# Designing a minibinder for an LLM class flavin-dependent oxidoreductase

Our target was an LLM class flavin-dependent oxidoreductase from Actinomycetes.

Target sequence: MGPVAGRRRRQARRGPAPLQIEAQAVFRITDDPQPVLDAMRPTLALYIGGMGAKGRNFYNDLVRRYGFEAEAEKIQDLYLAGKKQEAEAAVPDELLRSISLIGPESHVRERIAAYREAGVTTLTITPAGATRDERAGVVEQFRAVVDRS

Starting binder: MRKPILFIVKDIDPDKPPSKEIKKDIEEIKKLLLALSLKYKKDIETVITYDNYKELLKEVKKEYKKVFG

The predicted pose of the binder on its target:
Amino acid sequence: MGPVAGRRRRQARRGPAPLQIEAQAVFRITDDPQPVLDAMRPTLALYIGGMGAKGRNFYNDLVRRYGFEAEAEKIQDLYLAGKKQEAEAAVPDELLRSISLIGPESHVRERIAAYREAGVTTLTITPAGATRDERAGVVEQFRAVVDRS
Amino acid sequence: MRKPILFIVKDIDPDKPPSKEIKKDIEEIKKLLLALSLKYKKDIETVITYDNYKELLKEVKKEYKKVFG
């Protein structure tokens, strides 16, 4: 999830052990983010719509709490009715962007800095790419971003 | 500002489930790096990938042993 989902930070400097705050994001540096964001739709529709009955889906509840109540309901209704493509189309672009580090390098660096400022101590990324070779290249992009920090 | 201590890069093969061993080793790296960070009073940044985690674990264990015995 995005920075808000990973924020559990307390006063780590003053306690006997610092709080660990974890976040996850799909990562890729690209000048054309939309196709990469769209590739996430099947997974998100499954989690928001298909990973539980109405009222018993943790991912749906989380998305509602982040301000996408109508969209989460629509996605779930469509998915449970077997209309998977329509459920995928119903995933808001704003949601896709909020859970990803996908875009030009400057955008990605700003977002990683935002994770650091929010107190995230562990950031787990999923390299986005259609082929294994693409994903390997994305991993190397990520190493370069971290090394130049 | 506090930096992330750890960056984890998931496997580039989405069809391969992560093994229990990989998950366990990554959690051990996190634990040891946290202890080192607290001892040194500084943030330690590192990147863990599924093709380097075993070597990283060896290195982190070695450093931990120097510091904590």

Every structure and every statement about binding here is a prediction from a modeled interface, not a measurement.

## L34K

We begin on the binder's first helix, where L34 rested against the target's P18 and Q20. With lysine there, predicted binding was far weaker, and the complex could not be modeled reliably. Putting a charge on this hydrophobic contact probably carried a cost.

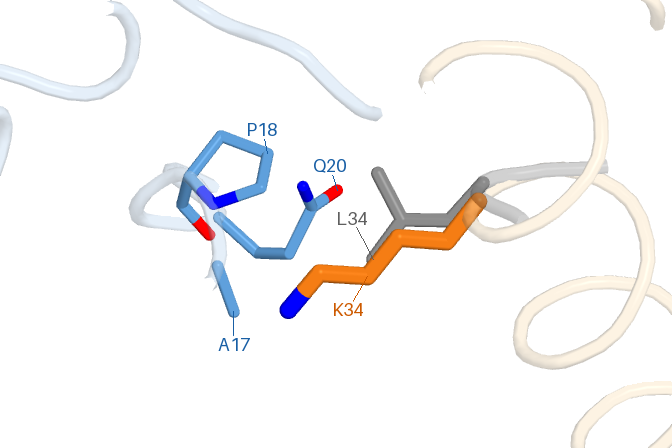
L34K laid onto the earlier pose near target A17, P18 and Q20, with the old side chain gray, the new one orange and target residues blue. Each close-up shows one of several predicted models, with close polar atoms joined by dashes; the text follows the consensus of the predictions, so the two can differ.

## P4K

Next came lysine at P4, a binder loop residue lying against target R116 and V120. This variant ranked lower than the start. The lysine only grazed R116, V120 and T121, so it may have given up proline's compact fit while bringing positive charge near an arginine.

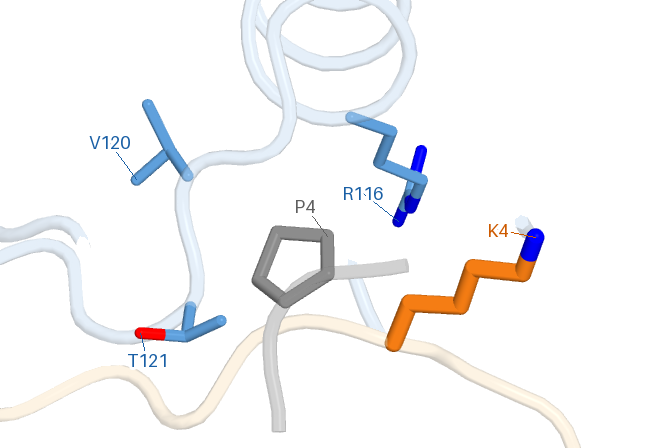
P4K beside target R116, V120 and T121.

## F7L

On the binder's first strand, F7 sat among the target's hydrophobic I112, L123, F142 and V146. Leucine in its place lowered predicted affinity. It still reached L123 and F142 but lost I112 and V146, suggesting that it was too small to span the pocket.

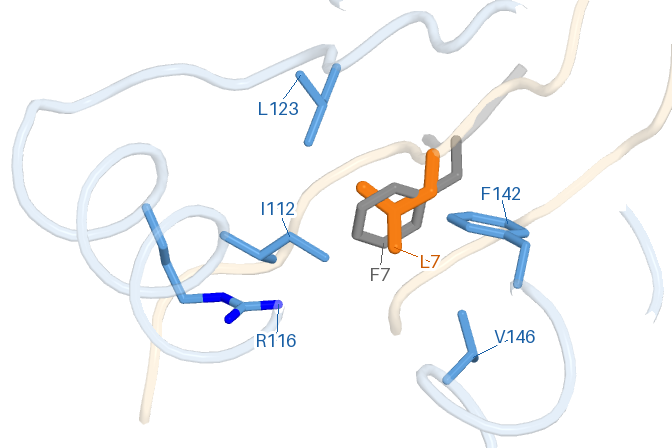
F7L among target I112, R116, L123, F142 and V146.

## V9L

Two residues along, the binder's V9 met target P127, V139 and F142. Enlarging it to leucine gave a much poorer predicted binder, with no dependable placement on the target. The space may be tight, and valine's branched shape also suits a strand better.

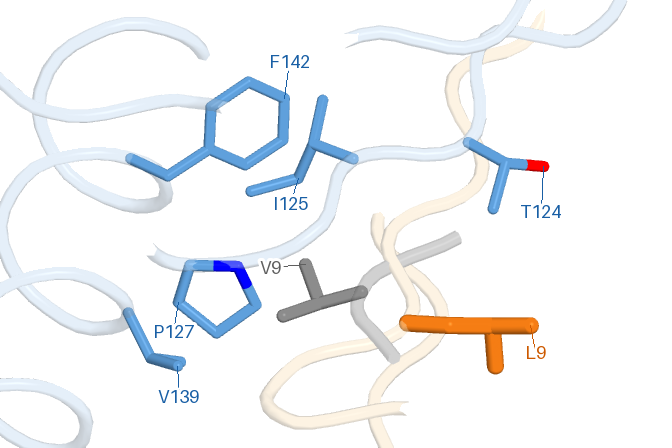
V9L laid onto the earlier pose near target T124, I125, P127, V139 and F142.

## L34F

Back at binder L34, which contacted target P18 and Q20, we come to phenylalanine. Predicted affinity fell sharply, and the binding arrangement became uncertain. Since both lysine and a hydrophobic ring had fared badly, leucine's shape probably mattered as well as its greasiness.

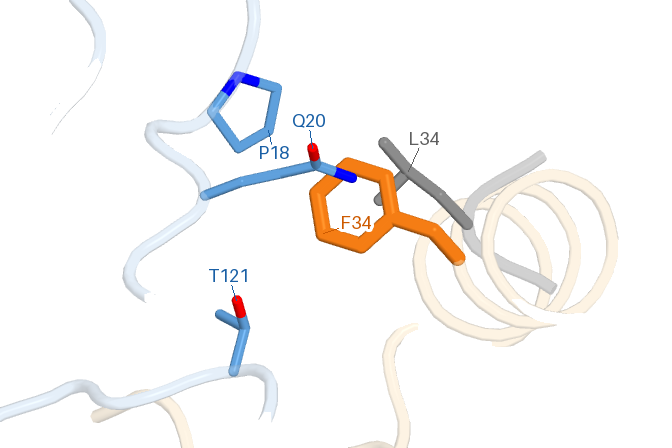
L34F near target P18, Q20 and T121.

## K3V

Near the binder's N terminus, K3 leaned on target R116. Changing it to valine was expected to reduce affinity greatly, and no trustworthy pose emerged. A branched side chain might suit this loop poorly, though the original contact hardly explained so large an effect.

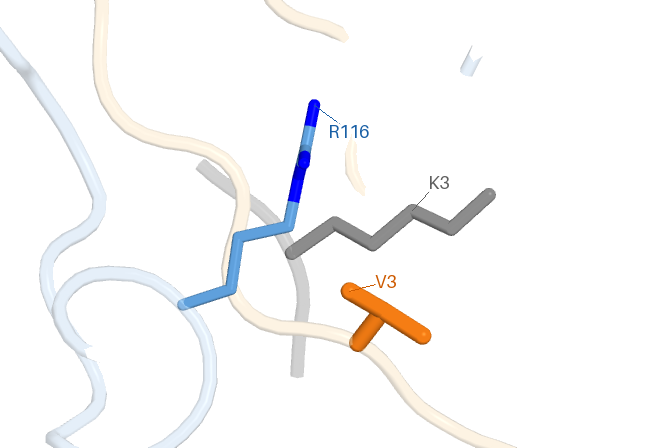
K3V laid onto the earlier pose beside target R116.

## K10Q

At the end of the binder's first strand, K10 touched target T124 and formed a backbone hydrogen bond with I125. With glutamine, predicted binding was stronger, and this variant became the running best.

Glutamine kept both interactions, but the pose shifted. Binder D11 now met target P127 and formed a salt bridge with R135, while binder I12 let go of R132 and R135. Binder I8 also left target T122, and E27 approached the target's like-charged E22. Removing a positive charge may have helped the binder settle against this arginine-rich region.

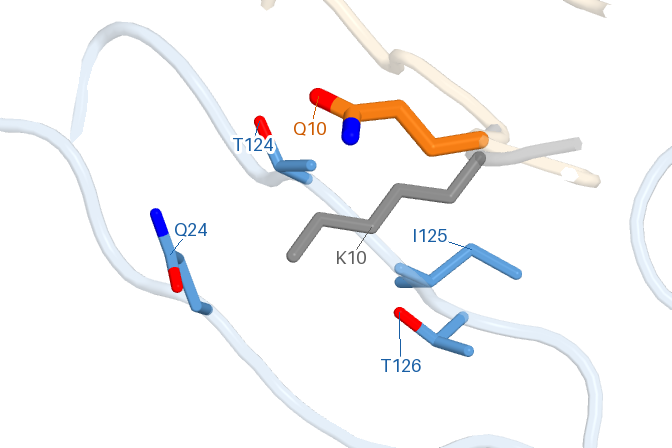
K10Q near target Q24, T124, I125 and T126.

## L34K with Q10 in place

In the shifted pose, binder L34 lay against target Q20 and T121. Substituting lysine here produced a variant that ranked below the running best. The lysine retained both neighbors and hydrogen-bonded to the T121 backbone. That bond apparently could not compensate for replacing leucine's hydrophobic tip with a charge.

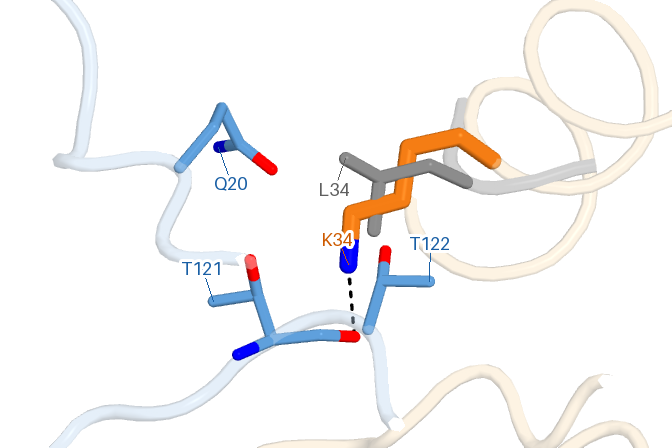
L34K beside target Q20, T121 and T122.

## G69N

The binder's last residue, G69, had no lasting contact with the target. Asparagine left predicted affinity essentially unchanged, and it was not carried forward. It found no partner either. Elsewhere, binder K30 lost a hydrogen bond to target T124, suggesting that this bond was dispensable.

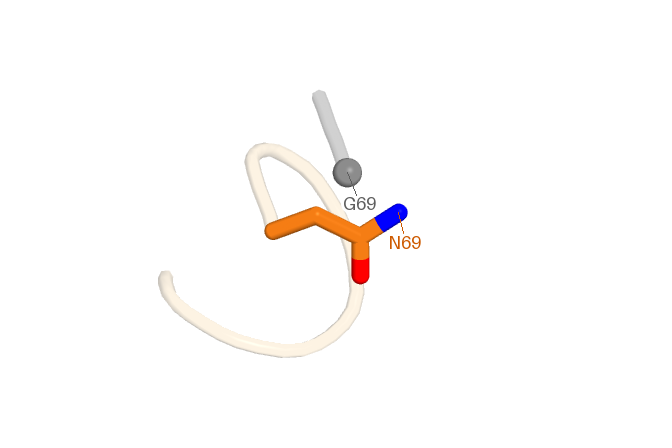
G69N, with no target residue close enough to be drawn.

## I5Q

Just before the binder's first strand, I5 lay against target R116. The glutamine variant was a far poorer predicted binder and could not be placed with confidence. Isoleucine may have provided a nonpolar surface for the arginine's hydrocarbon stem, or helped keep the backbone extended.

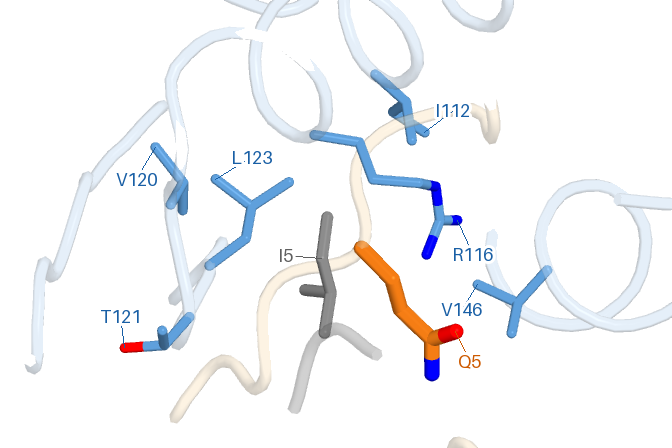
I5Q laid onto the earlier pose near target I112, R116, V120, T121, L123 and V146.

## D43G

From another binder loop, D43 formed a salt bridge with target R116. Replacing it with glycine made predicted binding much weaker. Glycine made no sustained contact, and the pose moved, pulling binder I5 off R116 and L34 off T121. Binder E45 took over the salt bridge, so the likely cost lay in the altered seating or a floppier loop.

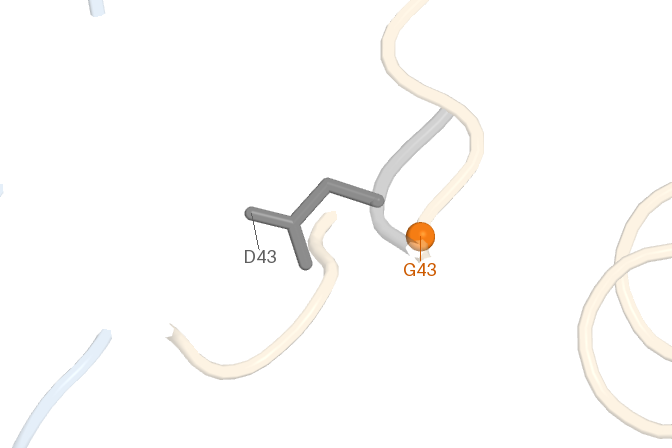
D43G with the old binder laid onto the new pose, and no target residue close enough to be drawn.

## F7N

We return to binder F7, still nestled among target I112, L123, F142 and V146, now with asparagine as the substitution. This variant ranked far lower and yielded no reliable complex. A small polar amide would presumably leave the pocket underfilled and lack hydrogen-bond partners there.

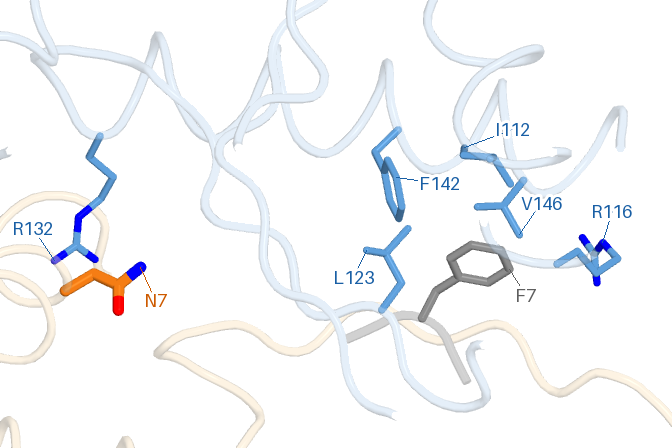
F7N laid onto the earlier pose near target I112, R116, L123, R132, F142 and V146.

## F7M

Methionine was also tried at binder F7, in that same hydrophobic pocket. Predicted affinity was lower than for the running best. Methionine reached target L123, F142 and V146 but missed I112, just as leucine had. Together, these substitutions suggested that hydrophobicity softened the loss, but the broad ring fitted best.

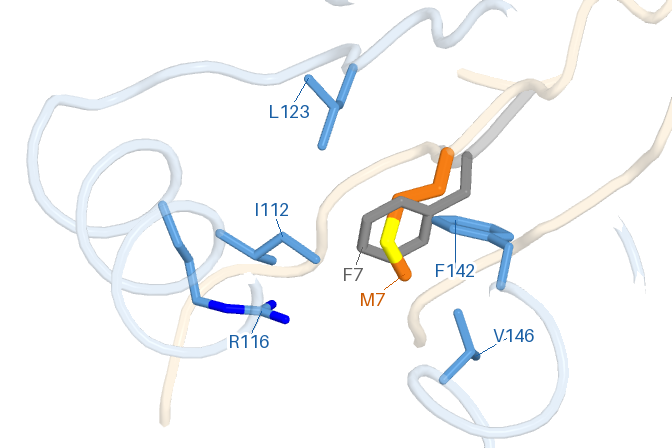
F7M among target I112, R116, L123, F142 and V146.

## D11E

In the loop after the binder's first strand, D11 contacted target P127 and paired with R135. Lengthening it to glutamate gave about the same predicted binding, so aspartate stayed. Glutamate lay against P127 and V139 without the salt bridge. Either the new contact compensated, or that bridge contributed little.

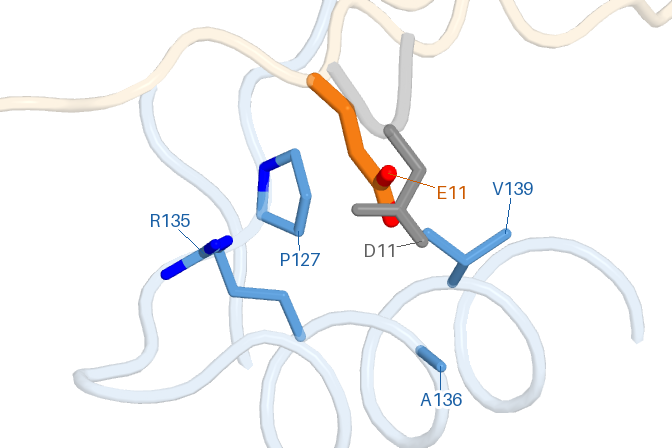
D11E near target P127, R135, A136 and V139.

## I12F

Its neighbor in the binder loop, I12, no longer had a consistent target contact. Phenylalanine here was expected to enhance affinity, and it joined Q10 in the running best. The ring only brushed target R135, but binder D13 gained a salt bridge to that arginine. The benefit may therefore have been indirect, through the positioning of the loop.

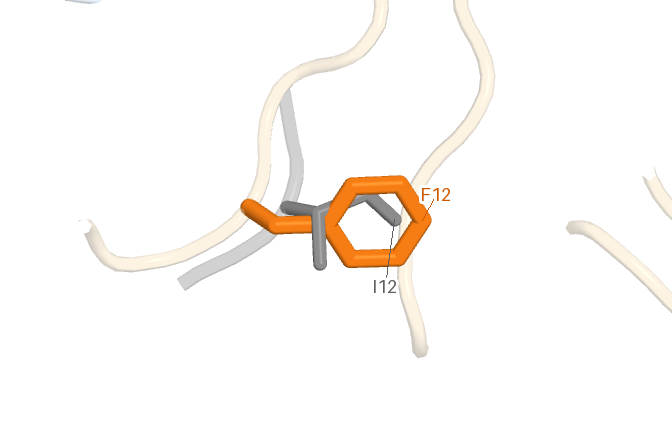
I12F, with no target residue close enough to be drawn.

## F12E

The binder's new F12, in light contact with target R135, was then changed to glutamate. Predicted affinity dropped steeply. Glutamate found no stable partner, binder D13 lost its bridge to R135, and L34 left target T121. Another acid between D11 and D13 may have distorted the loop through repulsion.

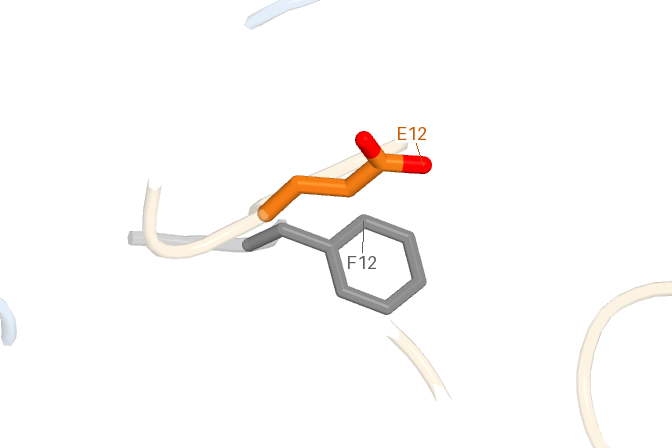
F12E, with no target residue close enough to be drawn.

## D11P

Binder D11, touching target P127 and paired with R135, was replaced by proline. The result was a much poorer predicted binder. Proline held no target contact, D13 lost its bridge too, and binder L34 parted from target T121. Because glutamate had given up the D11 bridge without penalty, proline's constrained backbone was the likelier cause.

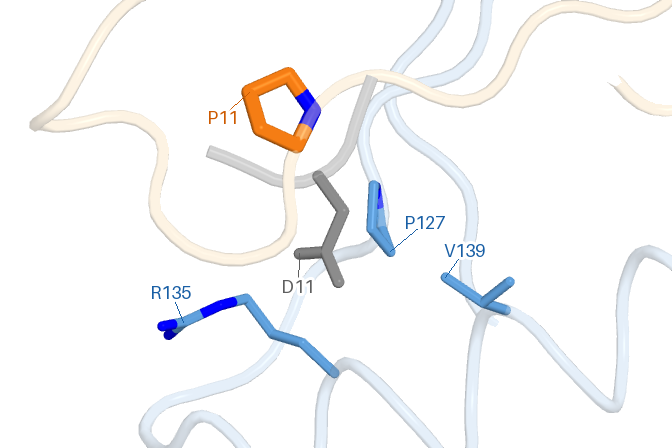
D11P near target P127, R135 and V139.

## What this target wants from a binder

The overall best design carried K10Q and I12F. It ranked far higher than the start, and its interface was predicted with confidence.

Final binder: MRKPILFIVQDFDPDKPPSKEIKKDIEEIKKLLLALSLKYKKDIETVITYDNYKELLKEVKKEYKKVFG

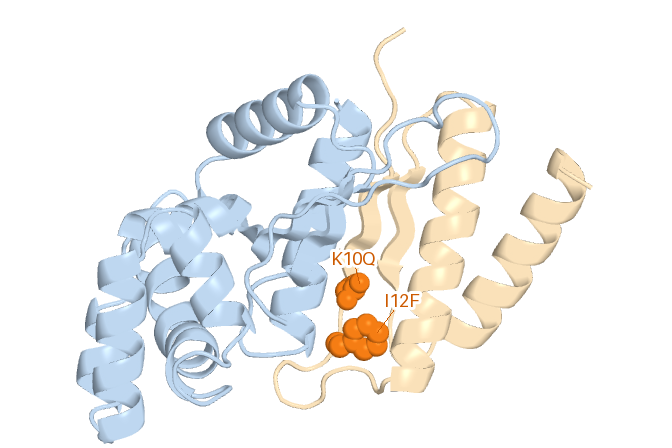
The whole final complex, with the target pale blue, the binder pale orange and the side chains that differ from the start as orange spheres.

The predictions favored a binder strand paired with the target's own, with backbone hydrogen bonds running from binder L6, I8 and Q10 to target T121, L123 and I125. Along that strand, they preferred phenylalanine at position 7 for the pocket of target I112, L123, F142 and V146, compact valine at 9, and neutral glutamine over lysine at 10. Nearby, the binder's K3, P4 and I5 each outranked the replacement tried, and on the helix, leucine at 34 suited target Q20 and T121 best.

Around this core, the favored model placed acids against the target's arginines: binder D43 with R116, D11 and D13 with R135, E45 with R143, and E27 with R8. Binder K30 paired with target E22. Not every pair appeared essential, since position 11 tolerated glutamate without its bridge. Position 12 did best with phenylalanine, despite little direct contact.

As for what to avoid, the predictions went against smaller or polar side chains at binder position 7, extra bulk at 9, and lysine or phenylalanine at 34. They also disfavored proline at 11, glutamate at 12 and glycine at 43, all substitutions in loops that faced the target's arginines.